# Mutating a minibinder against the toxin RelE

The binder covers a surface of the bacterial addiction module toxin RelE made up of an exposed strand near the N-terminus and an adjoining hydrophobic patch, bordered by the C-terminal helix.

Target sequence: MSKPAPVSVIETPEFLAATRRMMTDEERGLLVDYLAYNPVAGDLIPGTGGVRKLRWGLDGRGKRGGARVVYFYHSEAMPLFALTVYAKSERADLSQADRNDFRRLTAMLADAYTKGSKR

Starting binder, 76 residues: SEEDELRALLARFRVRVVAGGRTASYRVVLFRRRDGSYLAIAIDENGRERIFEFPADMSPLEAIFEMIEELRRLLQ

This is the structural model for those sequences.
């Protein structure tokens, strides 16, 4: 009865490219559905202006382990942006340049949304 | 044709749109036309195309957000 409404999700070109290397379209659909209903489940990444990282298990993958899903969520009135995904085995944390790029991106997205929503 | 007036592909992405307890997924292509306006084509899972135009004084991000709002209306 009191279930929250899911949010809209934009799957960016980088997210689509990265998921294509790691999962089936069906698995991607499940991930996107999870994000839509659980937009604050991921941990905030410092220095990015609101980008989050979520650990995601890949069913039926055996030794692949989990994925790290990187996304931006500002508020329920704005679409969630699925930005990229990488495998646990890659183990690379986001570089400082990546974090700076994300900070610029999130600032642009929030600003564009604020201008559109004021009237 | 209208395709002959397109200037550049600006973005290609997917969006899962939610409104009124319904969801729909679209593949989206966004073009800038020669006059600076935008053409957005959203293709649903059944291959049905929806075409949107936006004025040149919007940013690409504003056009994307406006398209999503129009798609949300269509779900109602």
């Amino acid at each position: 009865m009191s279930k929250p409404a899911p949010v809209s999700v934009i799957e960016t070109p980088e997210f689509l490219a990265a998921t294509r290397r790691m999962m089936t379209d069906e698995e991607r659909g499940l991930l996107v559905d999870y994000l839509a209903y659980n937009p604050v489940a991921g941990d905030l990444i410092p220095g990015t202006g609101g980008v989050r990282k979520l650990r995601w298990g890949l069913d039926g993958r055996g030794k692949r382990g989990g994925a790290r899903v990187v996304y931006f969520y500002h508020s329920e009135a704005m679409p969630l942006f699925a930005l990229t995904v990488y495998a646990k085995s890659e183990r690379a944390d986001l570089s400082q340049a990546d974090r700076n790029d994300f900070r610029r991106l999130t600032a642009m997205l929030a600003d564009a949304y604020t201008k559109g929503s004021k009237r | 044709s209208e395709e002959d007036e397109l200037r550049a592909l600006l973005a290609r992405f997917r969006v899962r749109v939610v409104a009124g307890g319904r969801t729909a997924s679209y593949r989206v292509v966004l073009f800038r036309r020669r006059d600076g306006s935008y053409l957005a084509i959203a293709i649903d899972e059944n291959g049905r195309e929806r075409i949107f135009e936006f004025p040149a004084d919007m940013s690409p991000l504003e056009a994307i957000f406006e398209m999503i709002e129009e798609l949300r209306r269509l779900l109602q």

The binder's first strand pairs with the target strand through backbone hydrogen bonds, from Arg14 to target Glu11 and from Arg16 to target Val9. Its second helix lays Leu61, Phe65 and Ile68 across the patch. All structures and binding effects described here are computed predictions rather than measurements. Each round mutates the best design so far, called the incumbent.

## Round 1: F13L

Binder Phe13, in the first strand, rests against target Ile10. With leucine in its place, predicted affinity rises sharply, and the mutant becomes the incumbent.

Leu13 keeps the Ile10 contact. Binder Glu2, Glu5 and Leu9 now reach target Met108, Arg104 and Thr12, respectively, while some contacts lapse, including the salt bridge from binder Arg14 to target Glu11. The smaller side chain may let the binder's N-terminal region settle closer.

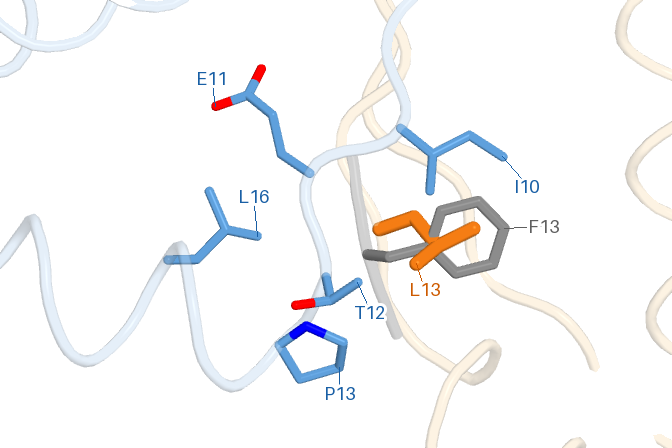
F13L, with the old side chain in gray, the new one in orange and target residues, including Ile10, Thr12 and Leu16, in blue. Here and below, any dashes link polar atoms that lie close in one sampled model; the description keeps to bonds found in a majority of the models.

## Round 2: E5D

Glu5, in the binder's first helix, forms a salt bridge with target Arg104. Shortening it to aspartate is expected to reduce affinity, so Glu5 stays.

Asp5 loses the bridge and only grazes target Met108, which binder Leu6 now contacts. The charge is the same, suggesting that reach is what matters.

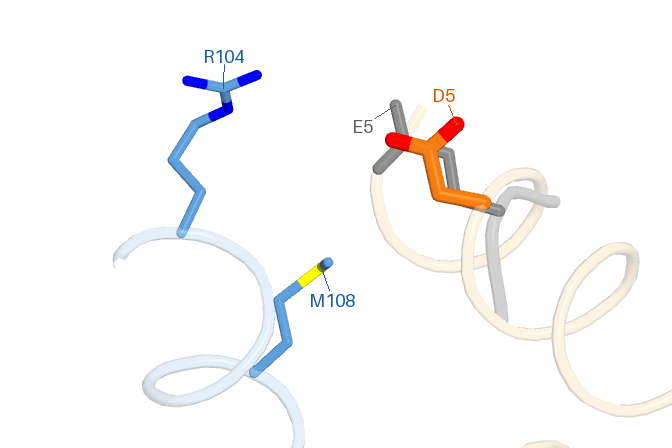
E5D beside target Arg104 and Met108.

## Round 3: V18F

Binder Val18, in the first strand, touches target Pro6 and makes a backbone hydrogen bond to target Ser8. The phenylalanine variant outperforms the incumbent in silico and replaces it.

Phe18 lies against target Pro6, Val7 and Ala36, though without the hydrogen bond, and binder Val15 regains a contact with target Ile10. The ring probably covers nonpolar surface that valine leaves open.

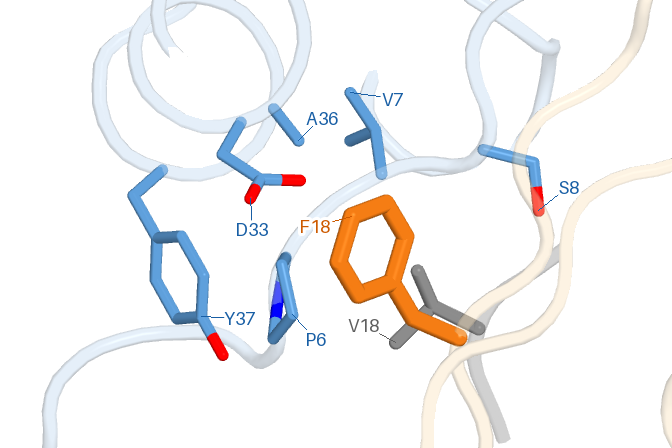
V18F with target Pro6, Val7, Ser8, Ala36 and Tyr37.

## Round 4: I68V

Ile68, in the binder's second helix, sits against target Ile10 and Pro79. Valine leaves predicted affinity about the same and is not adopted.

Val68 only brushes these residues and target Ser8, while binder Phe65 gains target Ala112. The helix seems able to absorb the loss of one methyl group.

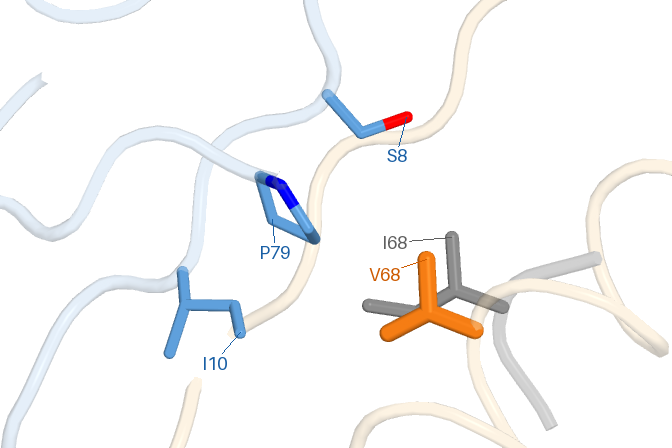
I68V near target Ser8, Ile10 and Pro79.

## Round 5: R32Q+L61F

Binder Arg32, in the second strand, has no lasting target contact, whereas Leu61, in the second helix, nestles among target Phe81, Leu109 and Ala112. Predicted affinity is lower for the double mutant, and neither mutation is kept.

Gln32 also stays off the target. Phe61 retains target Leu109 and Ala112 but loses Phe81. A poorly fitting ring is plausible, although this round alone cannot separate the two mutations.

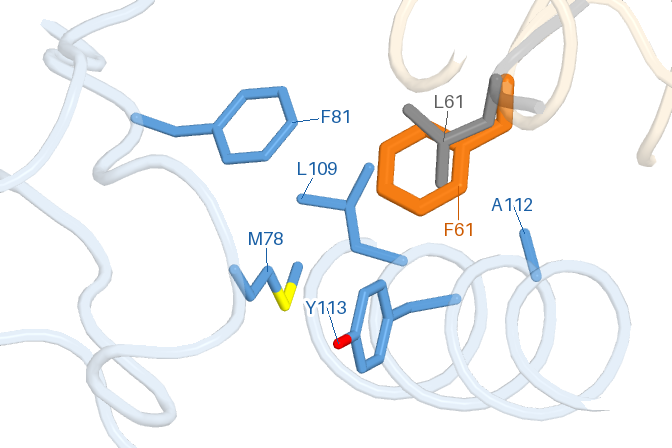
L61F among target Phe81, Leu109 and Ala112.

## Round 6: L13E+I68F

Binder Leu13 and Ile68 both touch target Ile10, and Ile68 also meets target Pro79. Predicted affinity falls steeply with these mutations, leaving the incumbent in place.

Glu13 still lies on Ile10, Phe68 trades Ile10 for target Ser8, and binder Leu61 loses target Phe81. A carboxylate against a hydrophobic side chain is likely costly, and the larger ring may displace the helix. Either or both could be responsible.

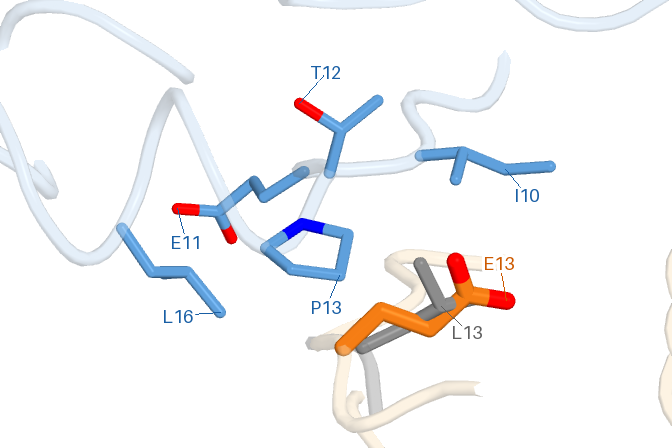
L13E with target Ile10, Glu11, Thr12, Pro13 and Leu16.

## Round 7: A11P

Ala11 lies in the binder's first strand, without a persistent target contact. Proline here is predicted to diminish binding greatly and is discarded.

Pro11 makes no stable contact either, but binder Leu9 loses target Thr12. Proline lacks a backbone amide hydrogen and restricts backbone angles, so it may distort the strand that goes on to pair with the target.

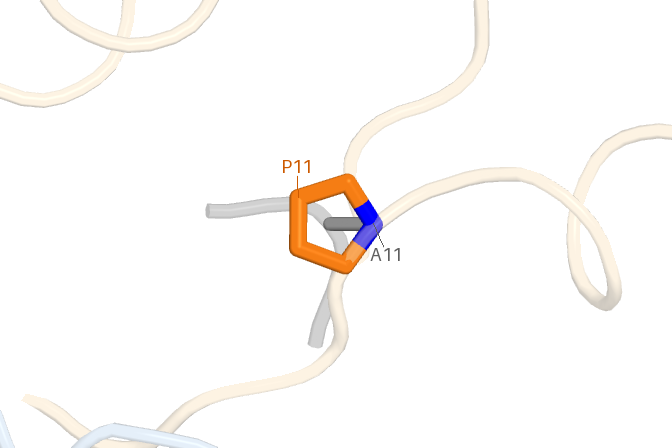
A11P, with no target residue close enough to be drawn.

## Round 8: F65L

From the second helix, binder Phe65 contacts target Met78, Pro79, Phe81 and Tyr113. The leucine variant performs about as well in silico, and the incumbent stands.

Leu65 keeps only Pro79 and Tyr113, while binder Leu61 exchanges target Phe81 for Tyr113. Such repacking may compensate, and an aromatic ring appears not to be essential.

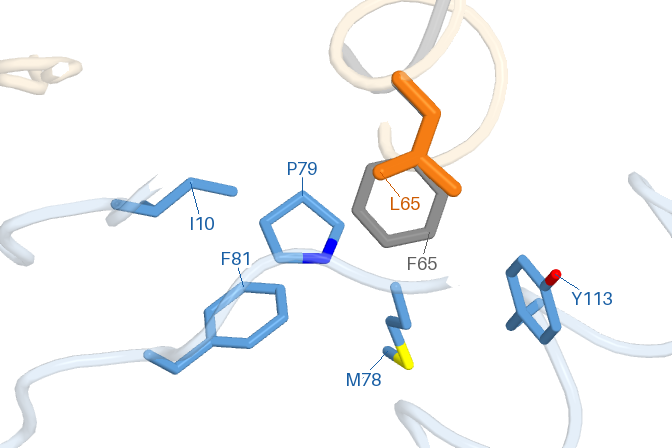
F65L facing target Met78, Pro79, Phe81 and Tyr113.

## Round 9: F31T

Phe31, in the binder's second strand, does not consistently touch the target. Predicted affinity is essentially unchanged with threonine, which is not carried forward.

Thr31 is likewise out of contact and the interface is unaltered, consistent with a position outside the binding surface.

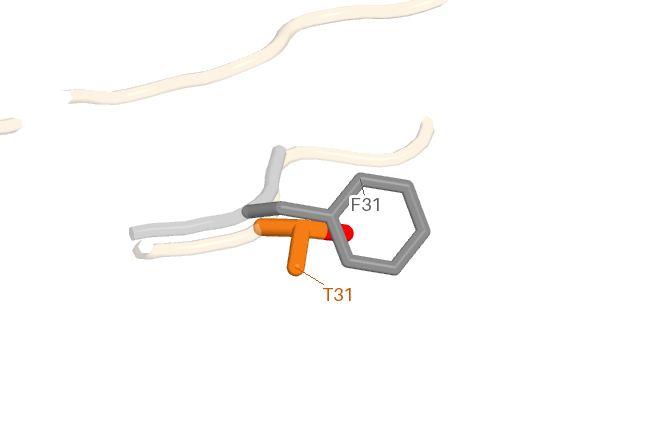
F31T, with no target residue near enough to show.

## Round 10: L61F

Binder Leu61, which contacts target Phe81, Leu109 and Ala112, now changes alone. The mutant underperforms in silico, so leucine remains.

This time Phe61 keeps Phe81 and Ala112 but loses Leu109. In both models the ring gives up one of leucine's partners, suggesting a shape mismatch that could account for round 5 without any effect of R32Q.

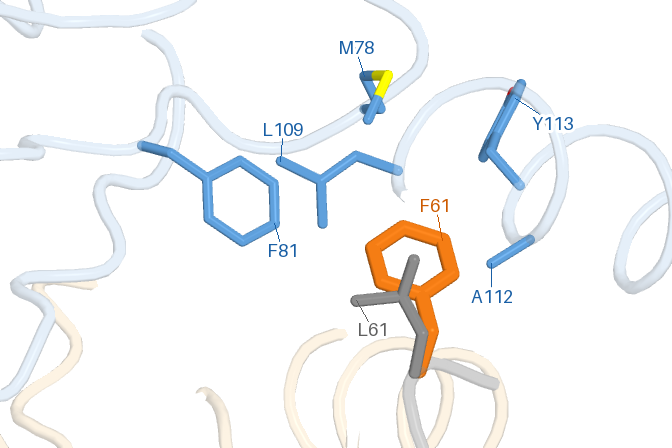
L61F with target Met78, Phe81, Leu109, Ala112 and Tyr113.

## Round 11: V17E

Binder Val17, in the first strand, makes only glancing contact with target Ser8. Glutamate has little effect on predicted affinity, and valine is retained.

Both Glu17 and binder Arg72 now hydrogen-bond to Ser8, while binder Val15 loses target Ile10. The new bonds may do little more than replace bonds to water.

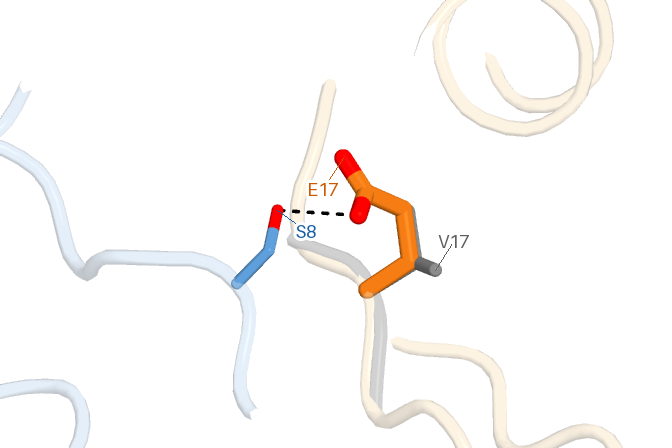
V17E next to target Ser8.

## Round 12: F65I+I68V

In the binder's second helix, Phe65 covers target Met78, Pro79, Phe81 and Tyr113, and Ile68 covers target Ile10 and Pro79. Shrinking both is expected to reduce affinity, and the pair is dropped.

Val68 keeps its partners, but Ile65 merely skims Met78 and Pro79. Since I68V alone is neutral, the loss likely comes from Ile65 or from the combination. Isoleucine branches nearer the backbone than leucine and may fill this space less well.

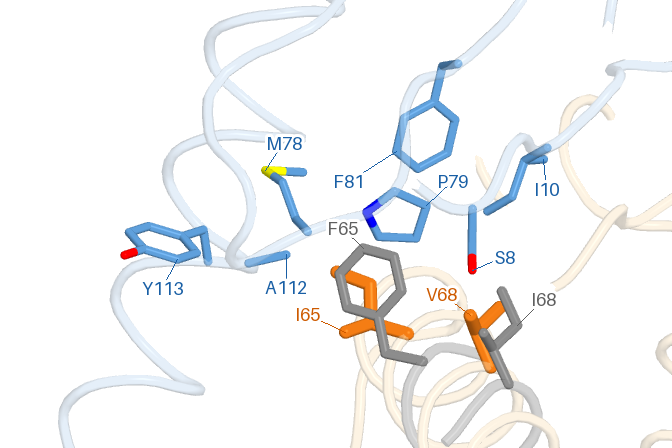
F65I+I68V opposite target Ile10, Met78, Pro79, Phe81 and Tyr113.

## Round 13: V17A

Binder Val17, lightly touching target Ser8, is trimmed to alanine. Predicted affinity holds level, and the incumbent is unchanged.

Ala17 grazes Ser8 much as valine does. Together with round 11, this suggests that the side chain here contributes little.

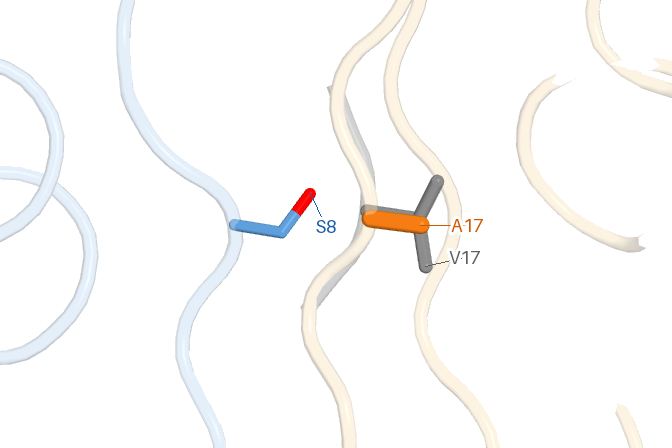
V17A next to target Ser8.

## Round 14: D57H

Asp57, in a binder loop, holds target Arg119 through a salt bridge and a backbone hydrogen bond. The histidine variant roughly matches the incumbent in silico and is not taken up.

His57 gives up the salt bridge but still hydrogen-bonds to Arg119. A charge pair at the target's probably mobile C-terminus may be worth little.

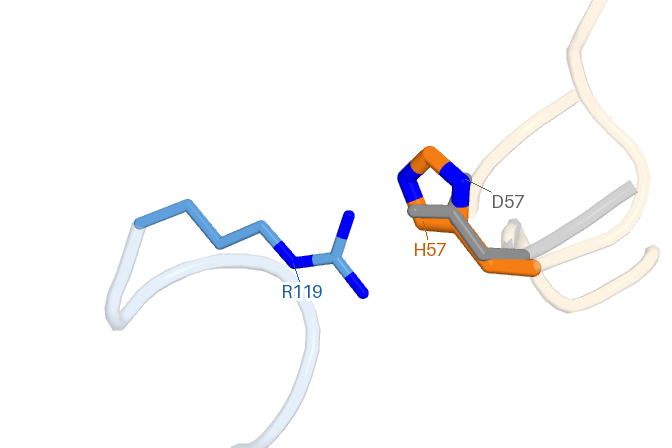
D57H beside target Arg119.

## Round 15: L10F

Leu10, in the binder's first strand, just reaches target Phe81. Predicted affinity falls with phenylalanine, so Leu10 is kept.

Phe10 presses against target Phe81 and Leu109, but binder Leu13 loses target Ile10 and binder Phe65 loses target Met78. The ring may act as a wedge, gaining contacts at its neighbors' expense.

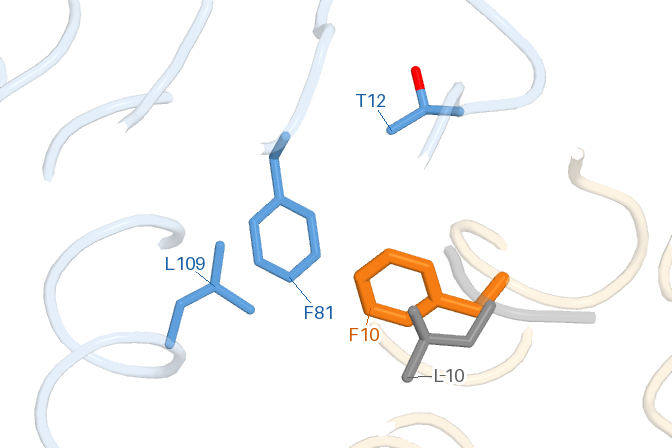
L10F with target Thr12, Phe81 and Leu109.

## Round 16: L6N+M58Y

Binder Leu6, in the first helix, brushes target Leu109, and binder Met58, in a loop, brushes target Arg119. Together the mutations are predicted to boost binding, and both enter the incumbent.

Asn6 has no stable target contact, while Tyr58 lies against Arg119, a pairing that suits an aromatic ring. Binder Leu61 gains target Met108 and binder Phe65 gains target Ala112, although binder Glu2, Leu9 and Leu13 lose contacts. The benefit may reflect the tyrosine, a reseated second helix or both; neither mutation is tested alone.

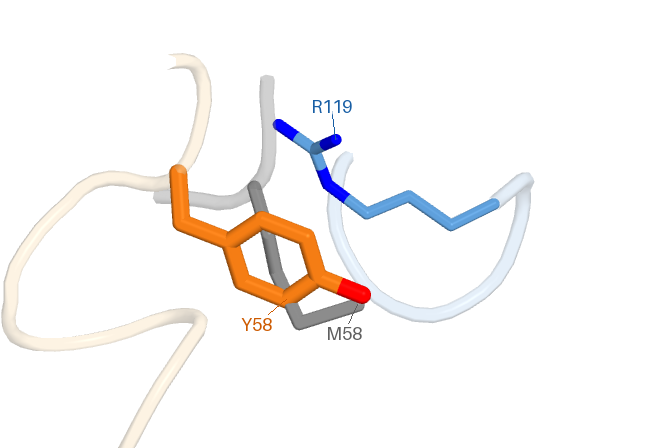
M58Y beside target Arg119.

## The resulting design

The best design carries L6N+F13L+V18F+M58Y, and its predicted affinity is far higher than that of the starting binder. Its interface is modelled with confidence.

Final binder: SEEDENRALLARLRVRVFAGGRTASYRVVLFRRRDGSYLAIAIDENGRERIFEFPADYSPLEAIFEMIEELRRLLQ

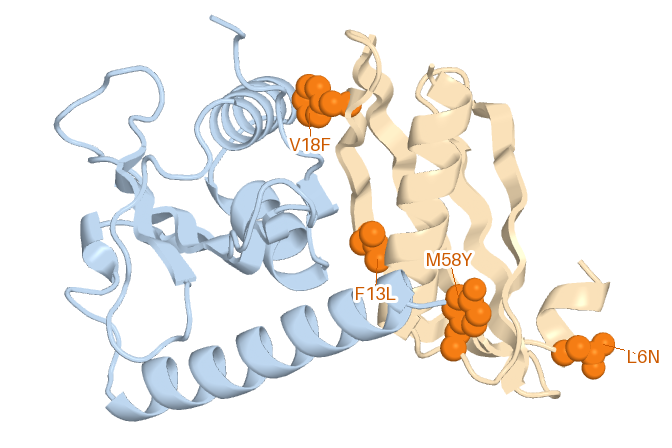
The final complex, with the target in pale blue, the binder in pale orange and side chains that differ from the start as orange spheres.

## What the predictions favor

The favored binder pairs its first strand with target Val9 and Glu11 through the backbones of Arg16 and Arg14, with Arg16 also forming a salt bridge to target Asp33. Neither arginine is varied here. Along that strand, the predictions prefer leucine to phenylalanine at binder positions 10 and 13, but phenylalanine to valine at 18, where the ring spans target Pro6, Val7, Ala36 and Tyr37.

The hydrophobic patch calls for nonpolar side chains of matching shape on the binder's second helix: leucine at 61, phenylalanine or leucine at 65, and isoleucine or valine at 68. At the binder's rim, glutamate is preferred to aspartate at 5, and Asn6 and Tyr58 are favored as a pair. Positions 17, 31 and 57 tolerate the substitutions tried.

The predictions argue against proline at binder position 11, extra bulk at 10 or 61, the smaller pair F65I+I68V, and a charge at 13 combined with a ring at 68.